Q: The target is a bacterial DUF503 domain-containing protein: MRLLVAGIRAELRITGAQSLKEKRHVVKSVISALASRDGIGVSEIDHQNLWQRSTLGVAVVASHPQRLEQLVNEVDALLHSRQALDLLSFEILYLDDDQ

The starting nanobody, numbered sequentially along its chain, is: QVQLVESGGGLVQAGGSLRLSCAASGRSVIFALMGWFRQAQGKEREFVATILTFRGKTYYTNSVKGRFTISRDDATNTVYLQMNSLKPEDTAIYYCAANRRFSGSNVDSARADWYWGQGTQVTVSS

Folding the sequences together gives this model.
Amino acid sequence: MRLLVAGIRAELRITGAQSLKEKRHVVKSVISALASRDGIGVSEIDHQNLWQRSTLGVAVVASHPQRLEQLVNEVDALLHSRQALDLLSFEILYLDDDQ
Amino acid sequence: QVQLVESGGGLVQAGGSLRLSCAASGRSVIFALMGWFRQAQGKEREFVATILTFRGKTYYTNSVKGRFTISRDDATNTVYLQMNSLKPEDTAIYYCAANRRFSGSNVDSARADWYWGQGTQVTVSS
């Protein structure tokens, strides 16, 4: 059994937010949706106090490469599907325990 | 320990086609980016084509657009380069390349975190 991990840094613009409260509502919804999947951890890692920006750090873990790739694709699809967001960048690093 | 093994090179007449393939050892290894660079005699290694494994998005250097097609078989983690309408200036050693990291459109061969294959010679005669 292997440890397979993907680290994702997603830079977001929260379109139309006019307050920190509005921004927080959008970001919390996204985090909750991502975290509902087994194998996904997510946190806001930067721009916590900006109304229209957020940086999410996502950790994805699996024991099989196909499952890891499926989860990464789901993160990508979810972030692209949210009308309240513009996905400004999506950076990824794959790791395993052979390192 | 990741090994990339290229095949499909050879000698071909101008206007002809070749298909290169690259298999990565240890099928459980995942790369964010796979692709091809080439090096002509006396020149620096240059980017040819890459594919993102999580989106399938492809990138090509301008001189090969419309003639070369990169693709990936997810089941075997094998990357292919279909080279059509070959020209003498395509003559080079073609290297399979892979990277665990994707950070923008980074195709710089000088980065230290590329995994490289041994290369396969492509020779296009006029």
């Amino acid at each position: 059994m292997r440890l397979l991990v993907a680290g994702i840094r997603a830079e977001l613009r929260i379109t139309g937010a006019q307050s920190l409260k509005e921004k927080r509502h959008v970001v919390k919804s996204v985090i909750s949706a991502l975290a509902s999947r087994d194998g996904i951890g997510v946190s806001e890692i930067d721009h916590q106090n900006l109304w229209q920006r957020s940086t999410l750090g996502v950790a994805v873990v699996a024991s099989h490469p196909q499952r890891l790739e499926q989860l990464v694709n789901e993160v990508d699809a979810l972030l692209h599907s949210r009308q309240a967001l513009d996905l400004l960048s999506f950076e990824i690093l794959y790791l395993d325990d052979d390192q | 320990q990741v090994q990339l093994v290229e095949s499909g090179g050879g000698l071909v007449q101008a206007g002809g086609s070749l298909r290169l393939s690259c298999a990565a050892s240890g099928r459980s290894v995942i790369f964010a980016l796979m692709g091809w660079f080439r090096q002509a005699q006396g020149k620096e290694r240059e980017f040819v084509a890459t594919i993102l494994t999580f989106r399938g998005k492809t990138y090509y250097t301008n001189s090969v657009k419309g003639r070369f097609t990169i693709s990936r078989d997810d089941a075997t983690n094998t990357v292919y380069l279909q080279m059509n309408s070959l020209k003498p200036e395509d003559t080079a050693i073609y290297y399979c390349a892979a990277n665990r990291r994707f950070s923008g459109s980074n195709v710089d061969s000088a980065r230290a975190d590329w995994y490289w294959g041994q290369g396969t010679q492509v020779t296009v005669s006029s």

A: All structures and effects on binding described here are computed estimates, with no experimental test behind them.

Q: What do the nanobody mutations Gly104Arg and Tyr115Trp do in the first step?

A: They are predicted to improve binding, and the variant becomes the reference. In CDR3, position 104 has no steady target contact before or after, and Trp115 loses tyrosine's faint touch on target Gln99. Binder Ser103 now packs against target Glu91, while binder Arg100 loses its salt bridge to target Asp96. The benefit may be indirect, through loop shape, and neither mutation can be credited alone.

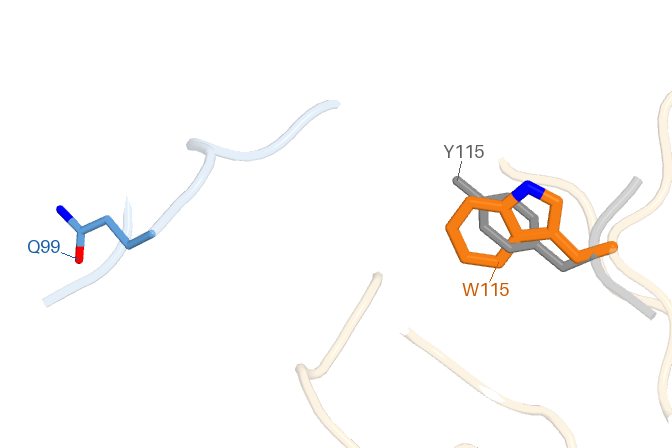
Tyr115Trp is shown near target Gln99, with the old side chain gray, the new one orange and target residues blue. Only one of the repeated predictions is pictured each time, with dashes for its possible hydrogen bonds; the description keeps to bonds found in a majority of the models.

Q: What about Phe102Ile in CDR3?

A: It is predicted to be very damaging. Phe102 rests against target Phe90 and Ile92, and its backbone hydrogen-bonds to that of Ile92. With isoleucine, no reliable complex emerges. A flat ring probably covers this hydrophobic strand surface better than a short, branched side chain.

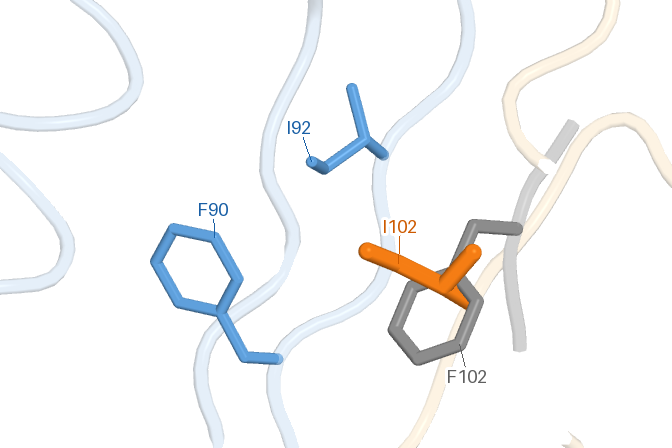
Phe102Ile is shown with target Phe90 and Ile92.

Q: How do Ser28Gly, Phe102Tyr and Ser103Lys fare together?

A: They score above the reference and are carried forward. Gly28 in CDR1 keeps the backbone hydrogen bond to target Arg2, and Tyr102 preserves phenylalanine's packing and backbone bond. Lys103 lies against target Glu91 as serine did. Its positive charge may suit that acidic neighbor, but no salt bridge appears, and the unchanged contacts leave the gain unexplained.

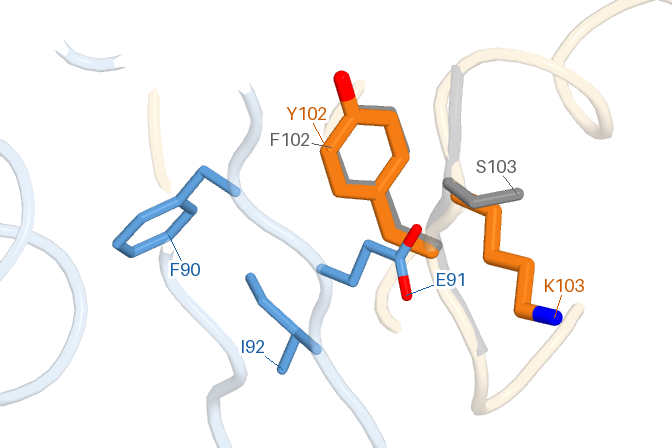
Phe102Tyr and Ser103Lys are shown with target Phe90, Glu91 and Ile92.

Q: And Gly28Arg with Arg101Gln?

A: The pair is predicted to diminish binding sharply. In the reference, Gly28 bonds to target Arg2 and CDR3's Arg101 leans on target Leu93. The variant has no dependable placement, so this step cannot show which mutation is responsible.

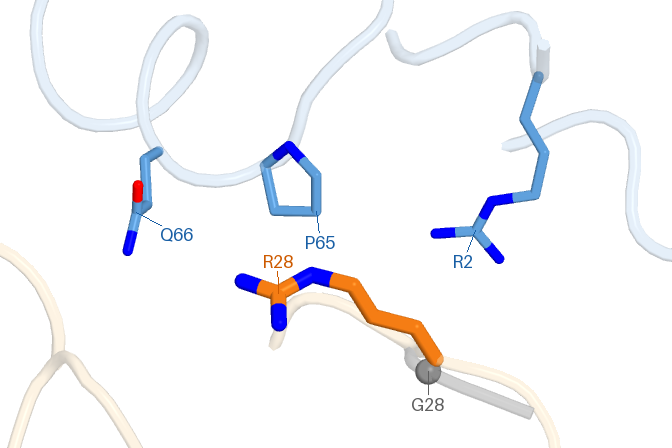
Gly28Arg, overlaid on the earlier design's pose, is shown with target Arg2, Pro65 and Gln66.

Q: What does Arg101Gln do alone?

A: It scores below the reference, though less severely than the pair. Gln101 still packs against target Leu93, and a like-charge encounter between binder Asp74 and target Glu69 even disappears. These contacts do not explain the decline, though arginine's length or charge may suit this acidic region.

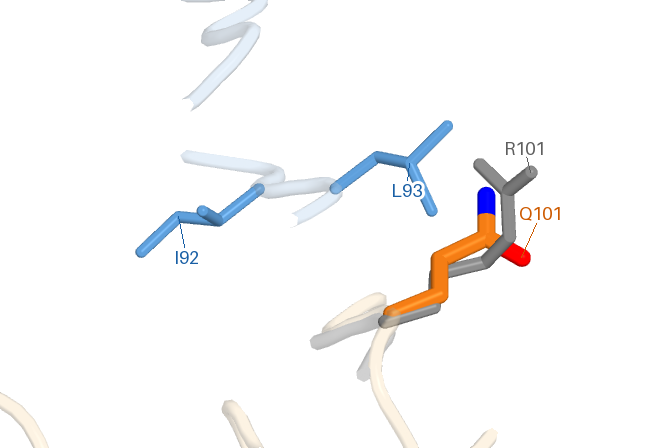
Arg101Gln is shown with target Ile92 and Leu93.

Q: What happens with Ala32Ile in CDR1?

A: Binding is predicted to be badly impaired. Ala32 sits against target Tyr94, and isoleucine leaves no credible binding pose. The space that holds a methyl group may be too tight for a branched side chain.

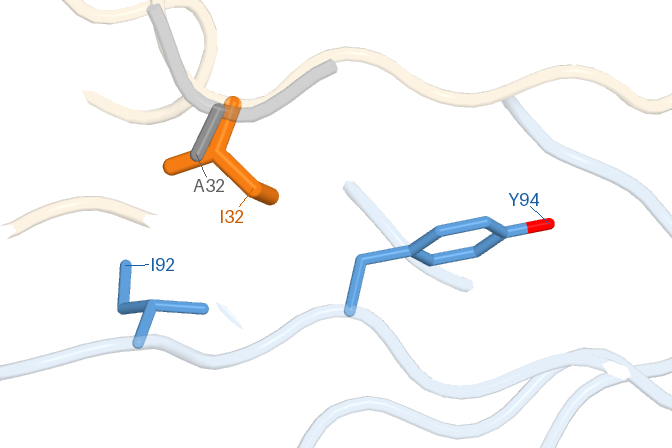
Ala32Ile is shown with target Ile92 and Tyr94.

Q: And Ile30Met, in the same loop?

A: This is predicted to be advantageous and becomes the new reference. Ile30 packs against target Pro65 and Tyr94. Methionine keeps both and also reaches target Leu4, Leu68 and Glu69. Its longer, flexible chain seems to fill the mostly hydrophobic space between helix and strands more completely.

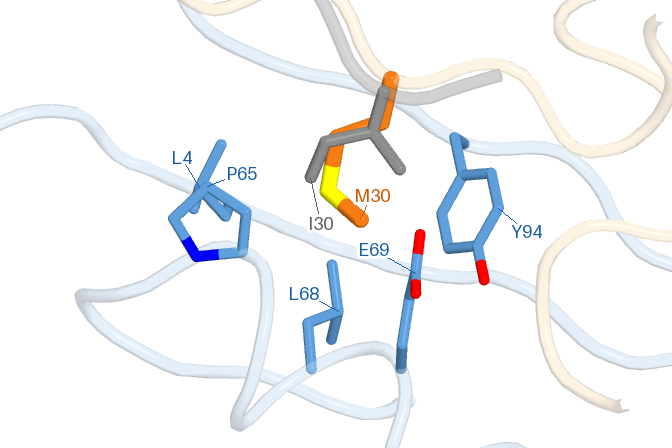
Ile30Met is shown with target Leu4, Pro65, Leu68, Glu69 and Tyr94.

Q: What comes of Phe31Tyr with Tyr102Ile?

A: They score far below the reference, with no reliable pose. CDR1's Phe31 only grazes target Tyr94, whereas Tyr102 covers target Phe90 and Ile92. Isoleucine at 102 was already very damaging in the earlier prediction, so it could account for this result without any contribution from Tyr31.

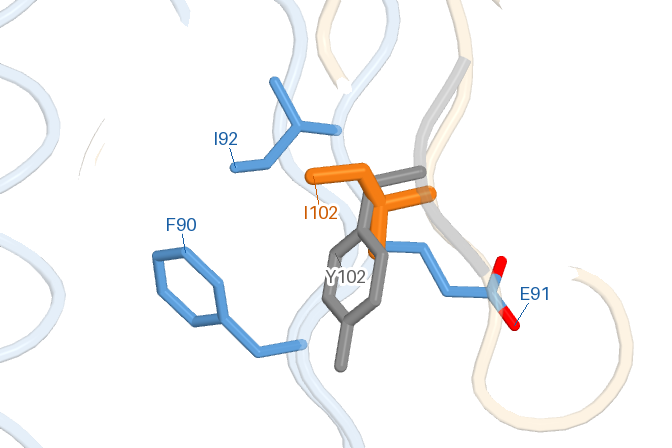
Tyr102Ile is shown with target Phe90, Glu91 and Ile92.

Q: How about Gly28Thr, Arg55Pro and Tyr102Asp?

A: A large loss of binding is predicted, and the complex becomes uncertain. Gly28 only brushes the target in this reference, but CDR2's Arg55 forms a salt bridge with target Asp76. Proline removes that charge and restricts the backbone, while Asp102 puts a charge where a ring met hydrophobic residues. Either could be costly, but the effects cannot be separated.

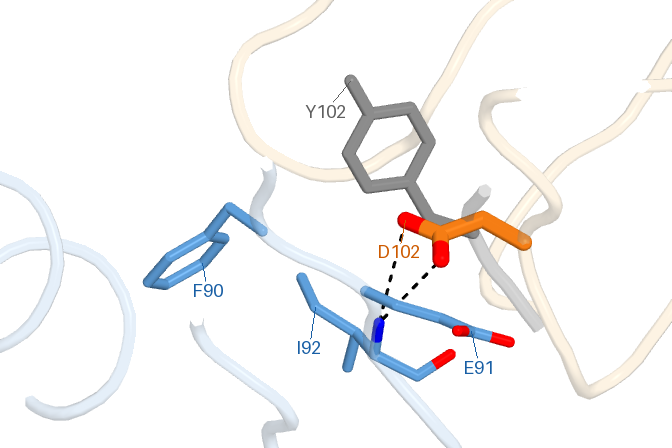
Tyr102Asp is shown with target Phe90, Glu91 and Ile92.

Q: What about Gly28Arg with Leu52Val?

A: This combination is predicted to boost binding and becomes the reference. Where glycine lightly touched target Arg2, Leu4 and Asp96, Arg28 makes a backbone hydrogen bond to Arg2 and packs against target Pro65, despite bringing positive charges close together. Position 52 in CDR2 has no steady target contact either way. Arg28 is a plausible contributor but is not isolated. Its earlier poor showing came with Gln101 and without Met30, so context appears to matter.

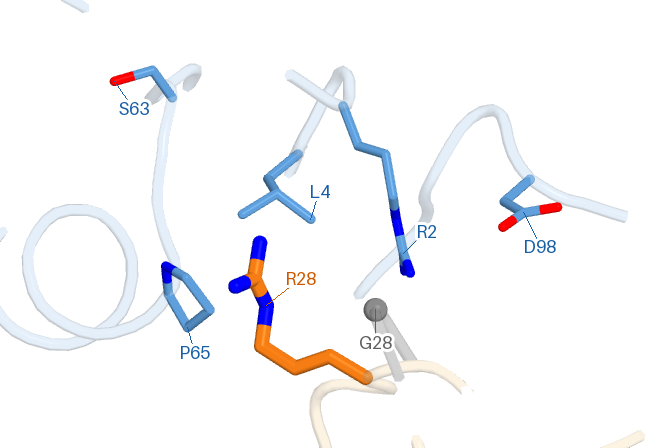
Gly28Arg is shown with target Arg2, Leu4, Ser63, Pro65 and Asp98.

Q: What does Arg100Glu do in CDR3?

A: It is predicted to impair binding. Glu100 retains the backbone hydrogen bond with target Tyr94 and adds packing against target Leu93, but binder Met30 loses contact with target Glu69. A negative charge may be unwelcome near target Asp96, even though Arg100 makes no salt bridge in the reference.

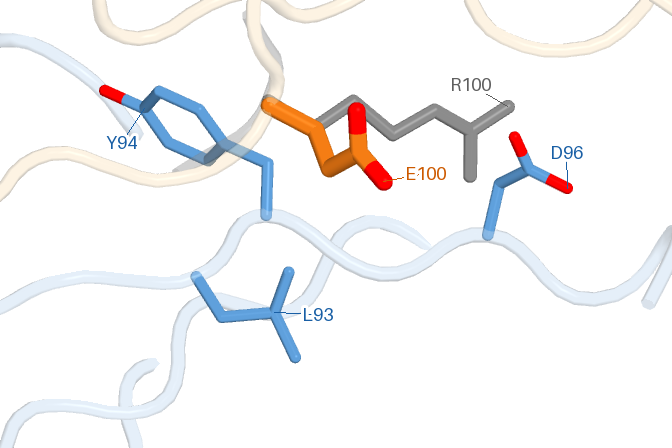
Arg100Glu is shown with target Leu93, Tyr94 and Asp96.

Q: And Met30Tyr, Thr53Tyr and Arg100Tyr together?

A: They score well below the reference and give no trustworthy pose. Met30 nestles between the target's helix and Tyr94, CDR2's Thr53 skims target Glu69 and Tyr94, and Arg100 bonds to Tyr94's backbone. Adding bulky rings all around that residue may crowd the interface, though no single mutation can be blamed.

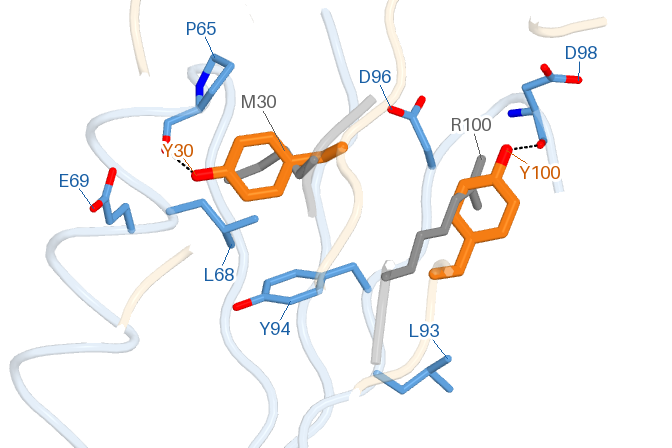
Met30Tyr and Arg100Tyr are shown with target Pro65, Leu68, Glu69, Leu93, Tyr94, Asp96 and Asp98.

Q: What if Met30Ile restores the starting residue?

A: The reversal is predicted to diminish binding. Isoleucine touches target Pro65, Leu68 and Tyr94 but misses Glu69, and new packing of binder Arg100 against Tyr94 does not compensate. Both directions of this swap favor methionine, probably for its reach.

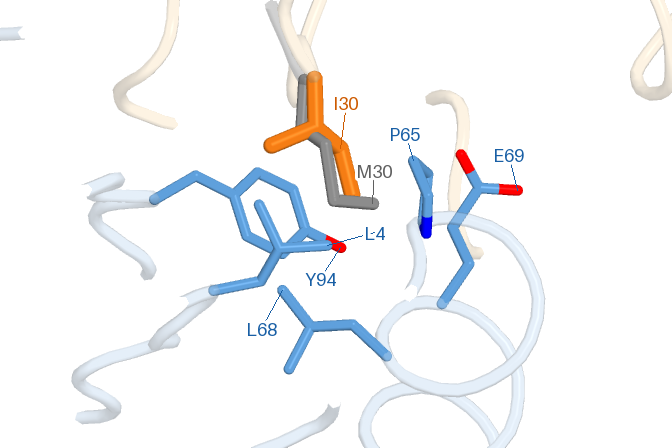
Met30Ile is shown with target Leu4, Pro65, Leu68, Glu69 and Tyr94.

Q: How does Thr53Asn fare?

A: It is predicted to be highly damaging. Threonine lightly touches target Glu69 and Tyr94, while asparagine grazes only Glu69. Binder Tyr102 also loses its packing against target Ile92. Threonine's compact shape may help seat the neighboring loops, which would make it more important than its own contacts suggest.

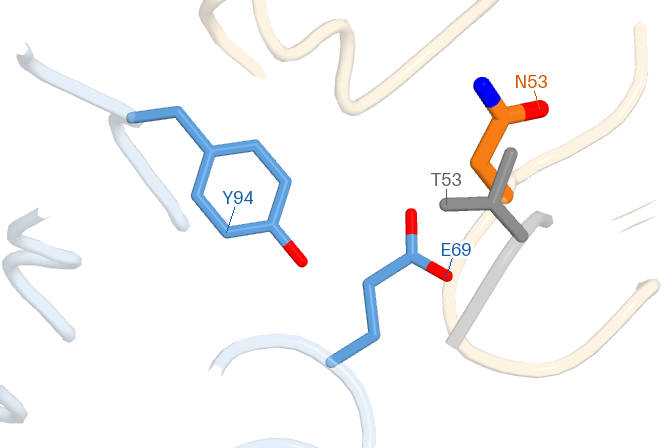
Thr53Asn is shown with target Glu69 and Tyr94.

Q: What about Ala32Met with Lys103Arg?

A: The variant scores far below the reference and has no reliable placement. Ala32 packs against target Tyr94, and Lys103 against target Glu91. Arginine preserves the charge, whereas methionine adds considerable bulk. Given the Ala32Ile result, crowding at 32 is the likelier cause, although it is not isolated here.

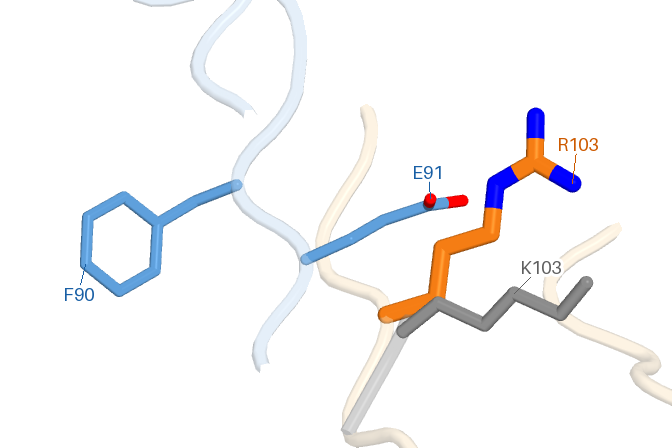
Lys103Arg is shown with target Phe90 and Glu91.

Q: And Arg28Glu, Arg55Lys and Arg100Ser?

A: These are predicted to impair binding greatly. Glu28 and Ser100 keep the backbone bonds to target Arg2 and Tyr94, and Lys55 keeps the salt bridge to target Asp76. Position 28 sheds its like-charge pairing with Arg2 but loses packing against target Pro65, and binder Phe54 loses a backbone hydrogen bond to target Asn73. Those losses and the reduced positive charge may all contribute.

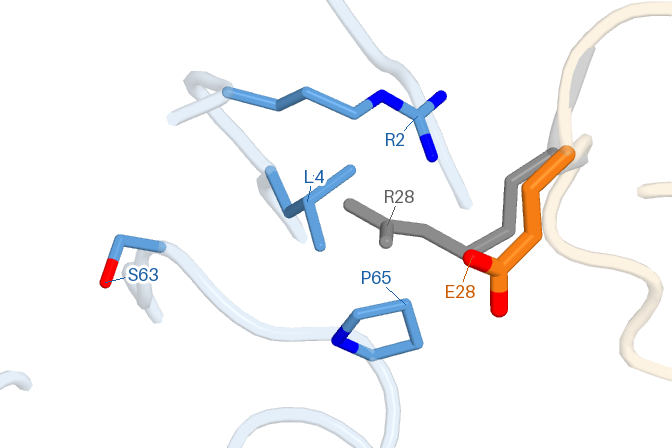
Arg28Glu is shown with target Arg2, Leu4, Ser63 and Pro65.

Q: What follows from Arg27Pro, Arg100Glu and Tyr102Phe?

A: Predicted binding is heavily diminished, with no dependable pose. CDR1's Arg27 lies near target Arg2 and forms a salt bridge with target Asp96, which proline cannot do. Glu100 already scored below arginine alone. Phe102 made the same contacts as tyrosine in earlier designs, so it is the least likely cause.

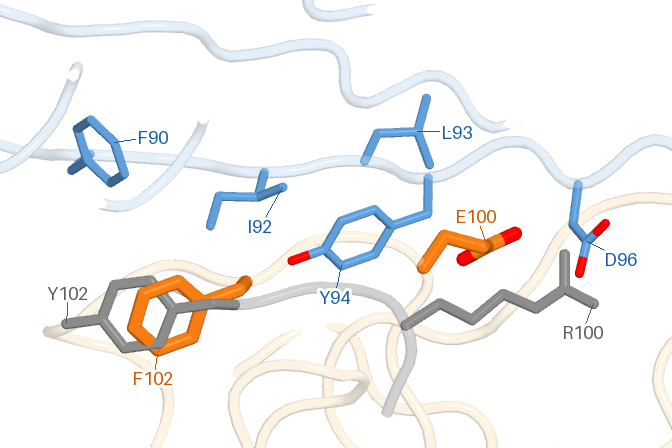
Tyr102Phe and Arg100Glu are shown with target Phe90, Ile92, Leu93, Tyr94 and Asp96.

Q: What does Tyr102Ser do?

A: It scores far below the reference. Serine keeps the backbone bond to target Ile92 and adds a side-chain hydrogen bond to that backbone, but the packing against target Phe90 and Ile92 is gone. Binder Arg100 regains its salt bridge to target Asp96, while framework Arg72 loses one to target Glu69. Binder Phe54 trades its hydrogen bond to target Asn73 for packing. An extra polar bond apparently cannot replace the ring.

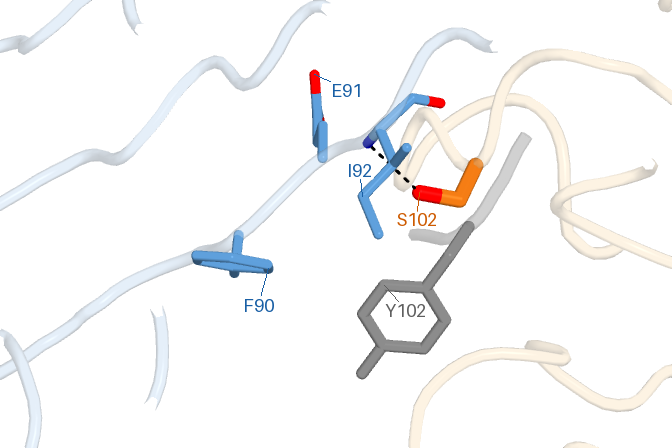
Tyr102Ser is shown with target Phe90, Glu91 and Ile92.

Q: And Tyr102Arg?

A: This is predicted to be severely damaging, and no credible complex forms. Arginine is large, but flexible and charged, so it probably matches target Phe90 and Ile92 poorly. Size alone seems insufficient here.

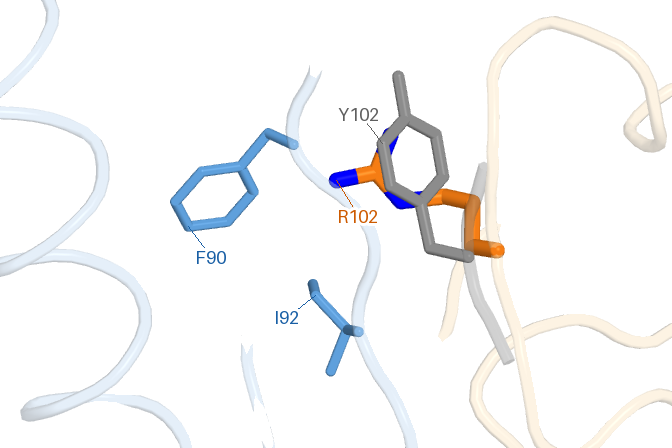
Tyr102Arg is shown with target Phe90 and Ile92.

Q: Which design is best overall?

A: The reference from the Gly28Arg and Leu52Val step scores far above the start and has a confidently predicted interface. It carries Ser28Arg, Ile30Met, Leu52Val, Phe102Tyr, Ser103Lys, Gly104Arg and Tyr115Trp.

Its sequence is: QVQLVESGGGLVQAGGSLRLSCAASGRRVMFALMGWFRQAQGKEREFVATIVTFRGKTYYTNSVKGRFTISRDDATNTVYLQMNSLKPEDTAIYYCAANRRYKRSNVDSARADWWWGQGTQVTVSS

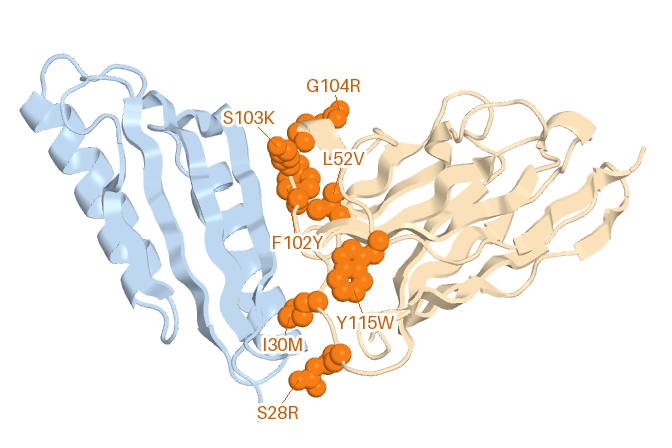
The final complex has the target in pale blue, the binder in pale orange and the side chains that differ from the start as orange spheres.

Q: What does this target want from a binder?

A: The predictions favor hydrophobic coverage of its strands and adjoining helix. Binder position 102 needs an aromatic ring against target Phe90 and Ile92, a patch also covered by binder Phe54. Flexible methionine suits position 30, while small Ala32 and compact Thr53 suit the space beside target Tyr94. The backbones of binder residues 100 and 102 pair with those of target Tyr94 and Ile92.

Around this core, the models favor positive side chains. Binder Arg27, Arg55 and Arg72 form salt bridges with target Asp96, Asp76 and Glu69, respectively, though none is tested alone. Arginine is preferred over glutamate at 100 and over glutamine at 101, and binder Arg28 and Lys103 fit against target Pro65 and Glu91.

The predictions argue against losing the ring at 102, enlarging position 32, placing asparagine at 53 or stripping positive charge from CDR3.